User: The target is a helix-turn-helix protein from Oscillospiraceae.

Target sequence: MSNKISEENERYMQNLLCNIRLLRLEAGLSVKEMANIVGMEESLLLRLEAGEQADEFDSGHIFRYCHYFHVHPNELFGGWPIRRNAPPEP

Starting binder: SLTLEEAAKPILAFLVITFELGVRLGKTKEELKAFAEKEKKTWTEIFEHKEAVEKAISILNKLIEAVP

Computed backbone of the complex, before any changes:
């Protein structure tokens, strides 16, 4: 029987890859522009947006996406559309 | 600001996912350790999320120990 933790983790990764592509497209950014913003090689981002998982993709890249788009990390691993207004109440 | 456990949970899973990807891709123990050390450095630089950093480091150390 398949490991259900591995299935949940795969869903997290698929959501992440879809969301970073959709964020870029929504913002009207080229792959090159987005790669520069998050500090990765353009070729890596092309692979990620094609749905390919890559072990060069790291937490630093994810934190830069979160910073640039004002999203929380949880939101990047969830379904589209991404909720931009975290409940931040002072 | 983040509710650390809840906000950080998927990103912590990302560490496990990416490490396991490296194992499936046939990365050597040295390559896996290098990934983990790089990630520990990245998380340490994110000072304001101290509790999440401690969890990330613990996960990464456990992942390294589990490599045969």
């Amino acid at each position: 029987m398949s490991n259900k933790i591995s299935e949940e983790n795969e869903r997290y990764m698929q959501n992440l890859l879809c969301n970073i592509r959709l964020l870029r497209l929504e913002a009207g950014l080229s792959v090159k522009e987005m790669a520069n913003i998050v500090g990765m090689e353009e070729s890596l981002l092309l692979r990620l947006e094609a749905g390919e998982q890559a072990d060069e993709f790291d937490s630093g890249h994810i934190f830069r996406y979160c910073h640039y788009f004002h999203v929380h990390p949880n939101e990047l691993f969830g379904g589209w559309p991404i909720r931009r207004n975290a409940p931040p109440e002072p | 600001s983040l509710t650390l456990e809840e906000a950080a949970k998927p990103i912590l899973a990302f560490l496990v996912i990416t490490f396991e990807l490296g194992v499936r891709l046939g990365k050597t123990k040295e390559e896996l350790k290098a990934f983990a050390e790089k990630e520990k450095k990245t998380w340490t630089e994110i000072f304001e999320h101290k509790e999440a950093v401690e969890k990330a480091i613990s996960i990464l150390n456990k992942l390294i120990e589990a490599v045969p």

Advisor: All structures and binding effects here are computed; none are measured.

User: Do the binder substitutions p.Ala7Met, p.Lys38Glu and p.Glu39Pro together help or hinder binding?

Advisor: A major predicted hindrance, with no reliable binding position found. Originally, Ala7 grazes the target, Lys38 forms a salt bridge with target Asp58, and Glu39 hydrogen-bonds to target Ser59. Charge reversal could repel Asp58, while proline forfeits those bonds and may distort the second helix. Their effects cannot be separated.

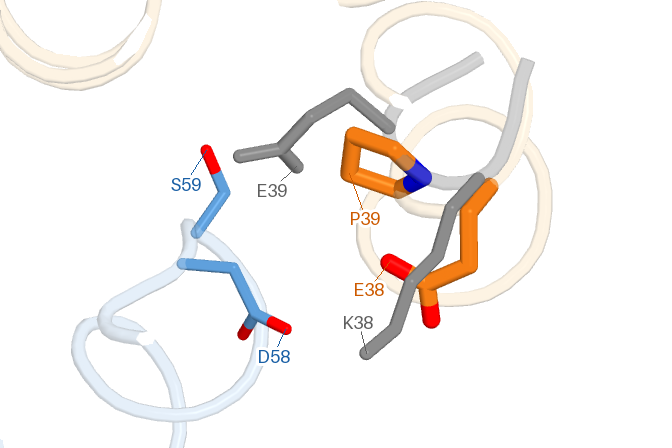
Substitutions p.Glu39Pro and p.Lys38Glu overlaid on the earlier pose near Asp58 and Ser59, with old side chains gray, new ones orange and target residues blue. In every panel, a dashed line is a polar contact in that particular model; the description keeps to bonds found in a majority of the models.

User: Do p.Ala7His, p.Phe35Trp and p.Phe47Met make a weaker binder?

Advisor: A stronger one, as predicted, which becomes the incumbent, the best design so far. Loop residue Met47 meets target Phe63, whereas Phe47 had no lasting contact. Position 7 shifts its light touch from target Pro73 and Asn74 to Ile5 and Tyr12, and position 35 still only brushes target Asp55. No single substitution can be credited.

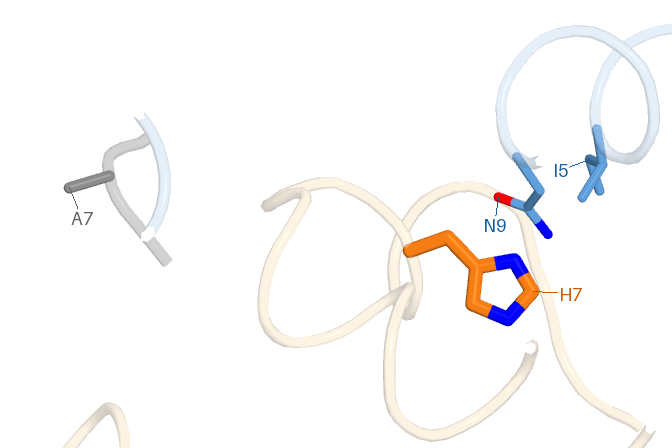
Substitution p.Ala7His near target Ile5 and Asn9, with the old binder overlaid on the new pose.

User: Does p.Glu39Gln strengthen, weaken or preserve binding?

Advisor: It greatly weakens it, by this estimate. Glutamine keeps the hydrogen bonds to target Ser59's side chain and backbone, and adds contact with target Asp58, so the contacts explain little. Perhaps charged glutamate accepts those bonds more strongly than a neutral amide.

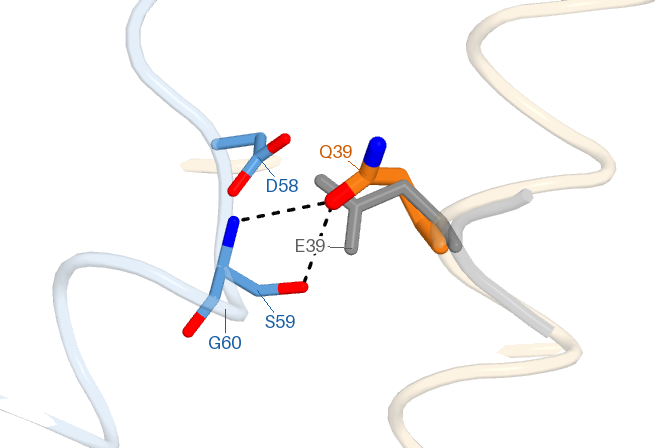
Substitution p.Glu39Gln beside target Asp58, Ser59 and Gly60.

User: What is your verdict on p.Met47Glu?

Advisor: Neither help nor hindrance is predicted, so the incumbent stays. Glutamate gives up methionine's contact with target Phe63, suggesting that this loop contact is dispensable.

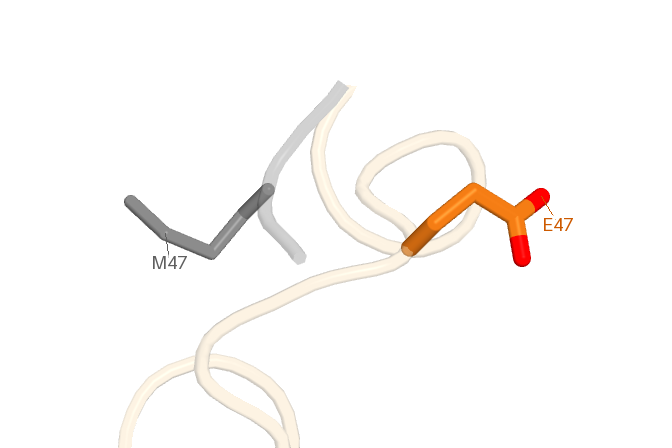
Substitution p.Met47Glu, with the old binder overlaid on the new pose and no target residue close enough to draw.

User: Is the binder weaker with p.Leu4Val?

Advisor: About equivalent in the prediction, and not retained. Early in the first helix, Leu4 touches target Ile5, which the shorter valine no longer reliably reaches. Binder His49 gains contact and a backbone hydrogen bond with target Pro90, without net benefit.

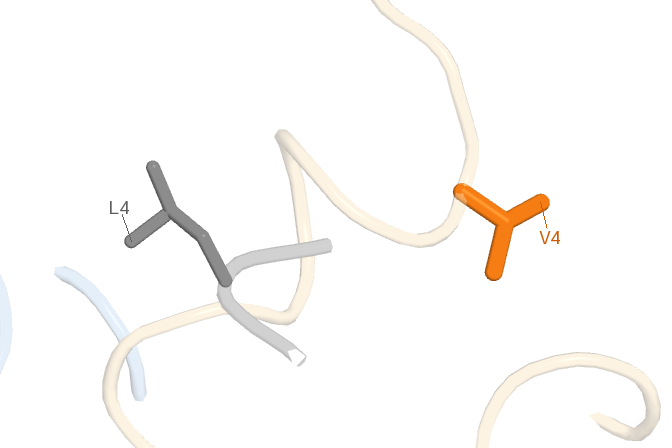
Substitution p.Leu4Val, with the old binder overlaid on the new pose and no target residue within drawing range.

User: What is your estimate for p.Ile46Glu?

Advisor: Stronger predicted binding, making this the incumbent. At the end of the second helix, glutamate keeps isoleucine's contact with target Phe63 and adds a salt bridge to target Arg64. Its carbon stem can lie against the ring while its charged tip finds a partner, which plausibly explains the gain.

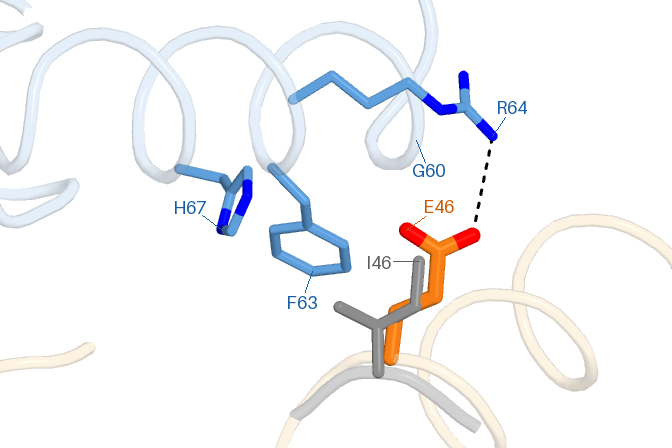
Substitution p.Ile46Glu among target Gly60, Phe63, Arg64 and His67.

User: Is p.Thr18Asn a help or a hindrance?

Advisor: A predicted help, and it is carried forward. In the first helix, Thr18 rests against target Asp55, whereas asparagine only skims Ala54, Asp55 and Phe57. Binder Lys9, Ala13 and Phe14 gain contacts, while Pro10 and Ile11 lose some. Removing a branched side chain may let the helix settle better, though the contacts leave the cause unclear.

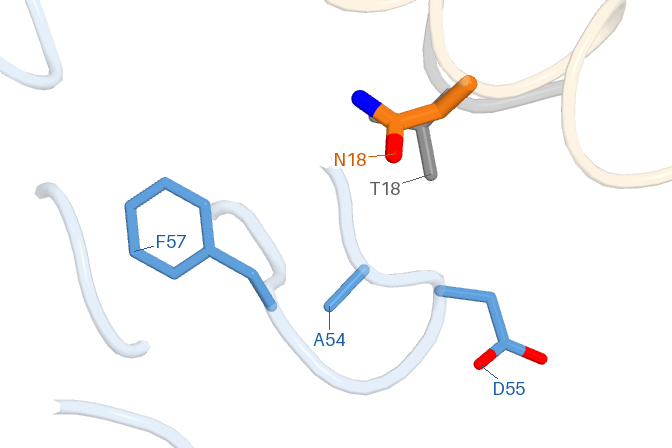
Substitution p.Thr18Asn beside target Ala54, Asp55 and Phe57.

User: Does p.Met47Leu weaken binding?

Advisor: Predicted binding is comparable, so methionine stays. Met47 now touches target Phe63, His72 and Pro73. Leucine keeps only Pro73, and binder Glu48 loses its hydrogen bond to His72. As with glutamate, this loop position seems forgiving.

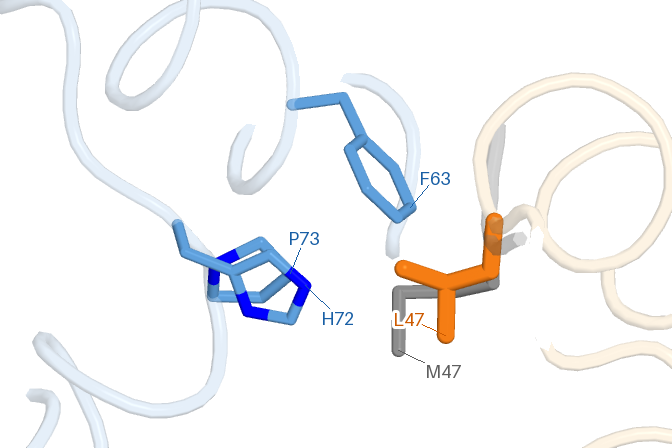
Substitution p.Met47Leu near target Phe63, His72 and Pro73.

User: How would you estimate the effect of p.Pro10His?

Advisor: It preserves predicted binding, leaving the incumbent in place. Histidine keeps proline's contacts with target Tyr12 and Phe77 and adds Asn74. Elsewhere, binder Leu2 gains a contact while Lys9, Phe14 and Trp43 lose some. Either ring appears to suit this aromatic patch.

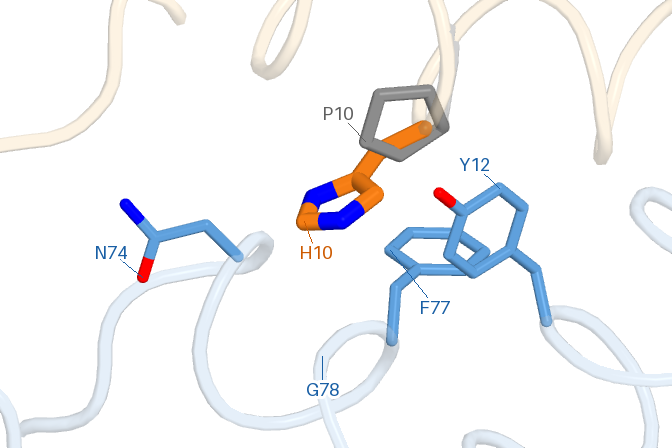
Substitution p.Pro10His among target Tyr12, Asn74, Phe77 and Gly78.

User: Does p.Leu21Lys help or hinder?

Advisor: It hinders severely in the prediction. Leu21, on the first helix, lies against the target loop of Gln53, Ala54 and Asp55. Lysine hydrogen-bonds to the backbone of Gln53 and Ala54, but binder Phe14 loses target Leu16 and Phe57. The new bonds probably cannot repay the disturbed hydrophobic contacts and the cost of partly burying a charge.

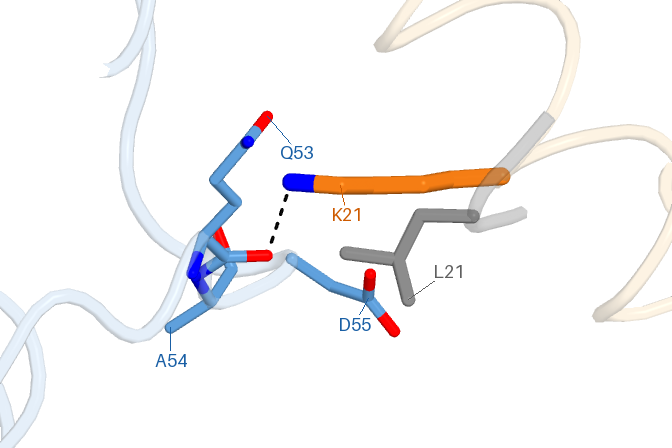
Substitution p.Leu21Lys against target Gln53, Ala54 and Asp55.

User: Do p.Phe14Glu, p.Lys27Tyr and p.Glu39Ile together give a weaker binder?

Advisor: Yes, far weaker as modelled, with no dependable docking arrangement. In the incumbent, Phe14 nestles among target Met13, Leu16, Phe57, Ile62 and Phe77, a greasy site ill suited to a charge. Tyrosine cannot reproduce Lys27's salt bridge to target Asp55, nor isoleucine Glu39's hydrogen bonds to target Ser59. Any of these could contribute.

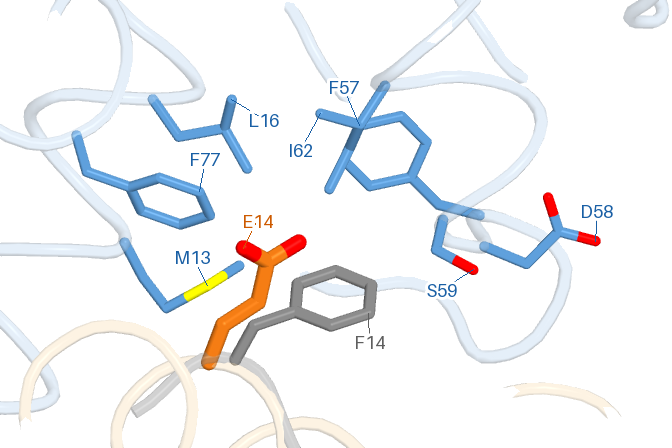
Substitution p.Phe14Glu overlaid on the earlier pose among target Met13, Leu16, Phe57, Asp58, Ser59, Ile62 and Phe77.

User: Does p.Ile17Val strengthen, weaken or preserve binding?

Advisor: It preserves it, by this estimate, and is not adopted. Ile17, on the first helix, touches target Asn9, Glu10 and Met13. The smaller valine keeps only Met13, suggesting that this hydrophobic contact is the useful one.

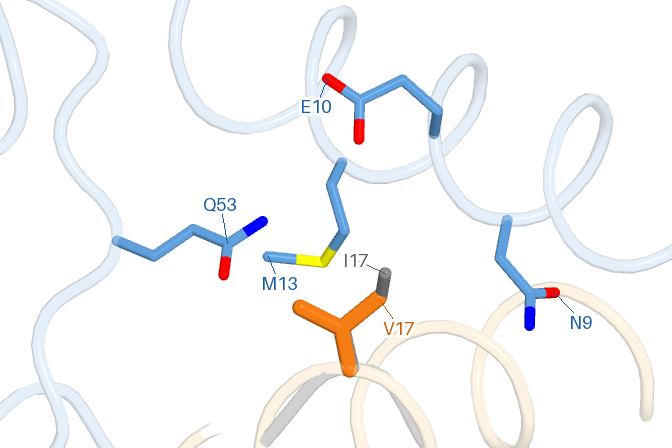
Substitution p.Ile17Val near target Asn9, Glu10, Met13 and Gln53.

User: What is your verdict on p.Ala13Thr?

Advisor: A large predicted hindrance. Threonine meets target Asn9 and Tyr12 just as alanine does, but binder Pro10 loses target Tyr12, Ile17 loses Glu10 and Met47 loses His72. The helices may sit too close here for anything bulkier, and threonine is also a poorer helix former.

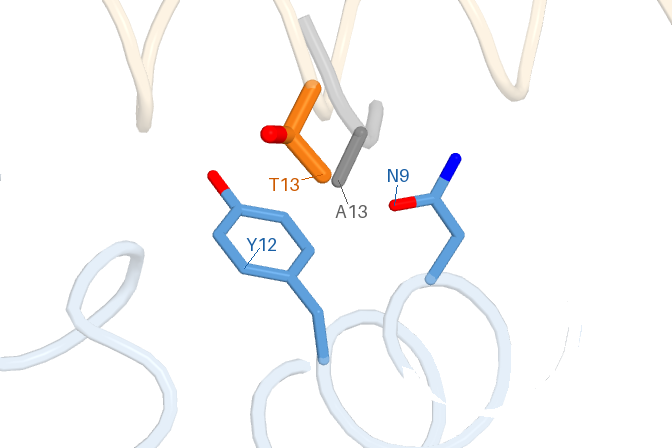
Substitution p.Ala13Thr against target Asn9 and Tyr12.

User: Is binding weaker with p.Ala34Lys?

Advisor: It is predicted to be much the same, so the incumbent stands. Neither residue at this second-helix position engages the target consistently, which probably explains the tolerance.

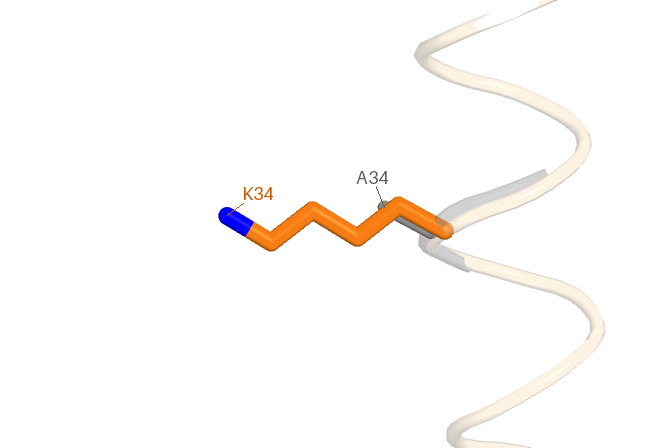
Substitution p.Ala34Lys, with no target residue near enough to draw.

User: What do you expect from p.Ala13Gln, p.Ile17Val and p.Leu25Tyr together?

Advisor: Much weaker predicted binding. Gln13 adds a hydrogen bond to target Asn9. Tyr25 keeps leucine's contact with target Asp55 and bonds to the backbone of Gln53, while Val17 loses target Glu10. Valine alone was tolerated, so suspicion falls on the larger residues. Crowding at position 13 would fit the threonine result, but is not isolated here.

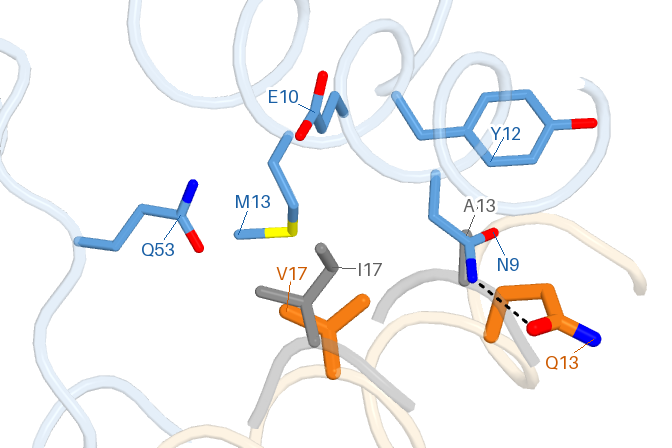
Substitutions p.Ile17Val and p.Ala13Gln near target Asn9, Glu10, Tyr12, Met13 and Gln53.

User: Would p.Trp43Phe be a help or a hindrance?

Advisor: A hindrance, the prediction says. From the second helix, Trp43 spans target Ser59, Phe63 and Phe77. Phenylalanine loses Phe77, and although binder Ile11 gains contact with both target rings, other first-helix contacts slip. Tryptophan's larger ring system probably fills this space better.

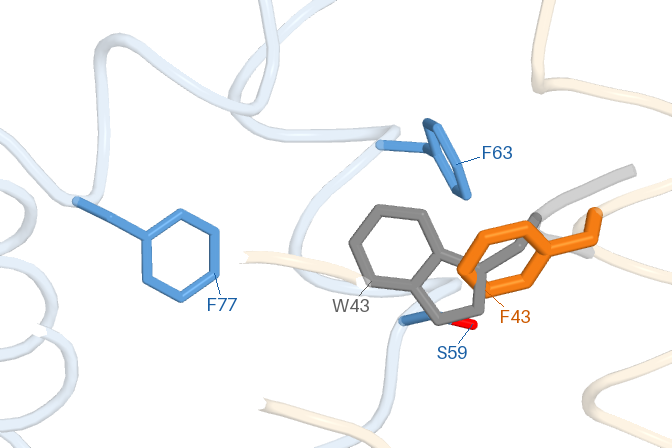
Substitution p.Trp43Phe beside target Ser59, Phe63 and Phe77.

User: Which design is best overall?

Advisor: The incumbent carrying p.Ala7His, p.Thr18Asn, p.Phe35Trp, p.Ile46Glu and p.Phe47Met. It is predicted to bind far better than the starting design, with a confidently modelled interface.

Final sequence: SLTLEEHAKPILAFLVINFELGVRLGKTKEELKAWAEKEKKTWTEEMEHKEAVEKAISILNKLIEAVP

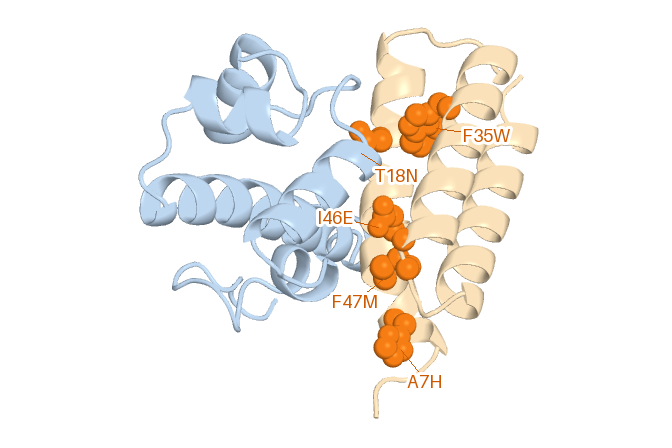
The final complex, with the target pale blue, the binder pale orange and side chains that differ from the start as orange spheres.

User: What does this target want from a binder?

Advisor: The predictions favor a hydrophobic center with polar anchors around it. On the binder's first helix, Phe14 occupies the site around target Met13, Leu16, Phe57, Ile62 and Phe77, though it is never changed alone. They favor small alanine at 13, isoleucine or valine at 17, asparagine over threonine at 18, and nonpolar leucine at 21.

On the second helix, they favor tryptophan at 43 against target Phe63 and Phe77, and glutamate at 39 for target Ser59. Glutamate also suits 46, where it pairs with target Arg64 when introduced and hydrogen-bonds to His67 in the final model. Binder Lys9 and Lys27 form salt bridges with target Glu8 and Asp55, though their individual worth is untested. Positions 4, 10, 34 and 47 tolerate the replacements tried.

The predictions argue against enlarging Ala13, putting lysine at 21, neutralizing Glu39 or shrinking Trp43, and against counting on new hydrogen bonds to make up for a disturbed fit.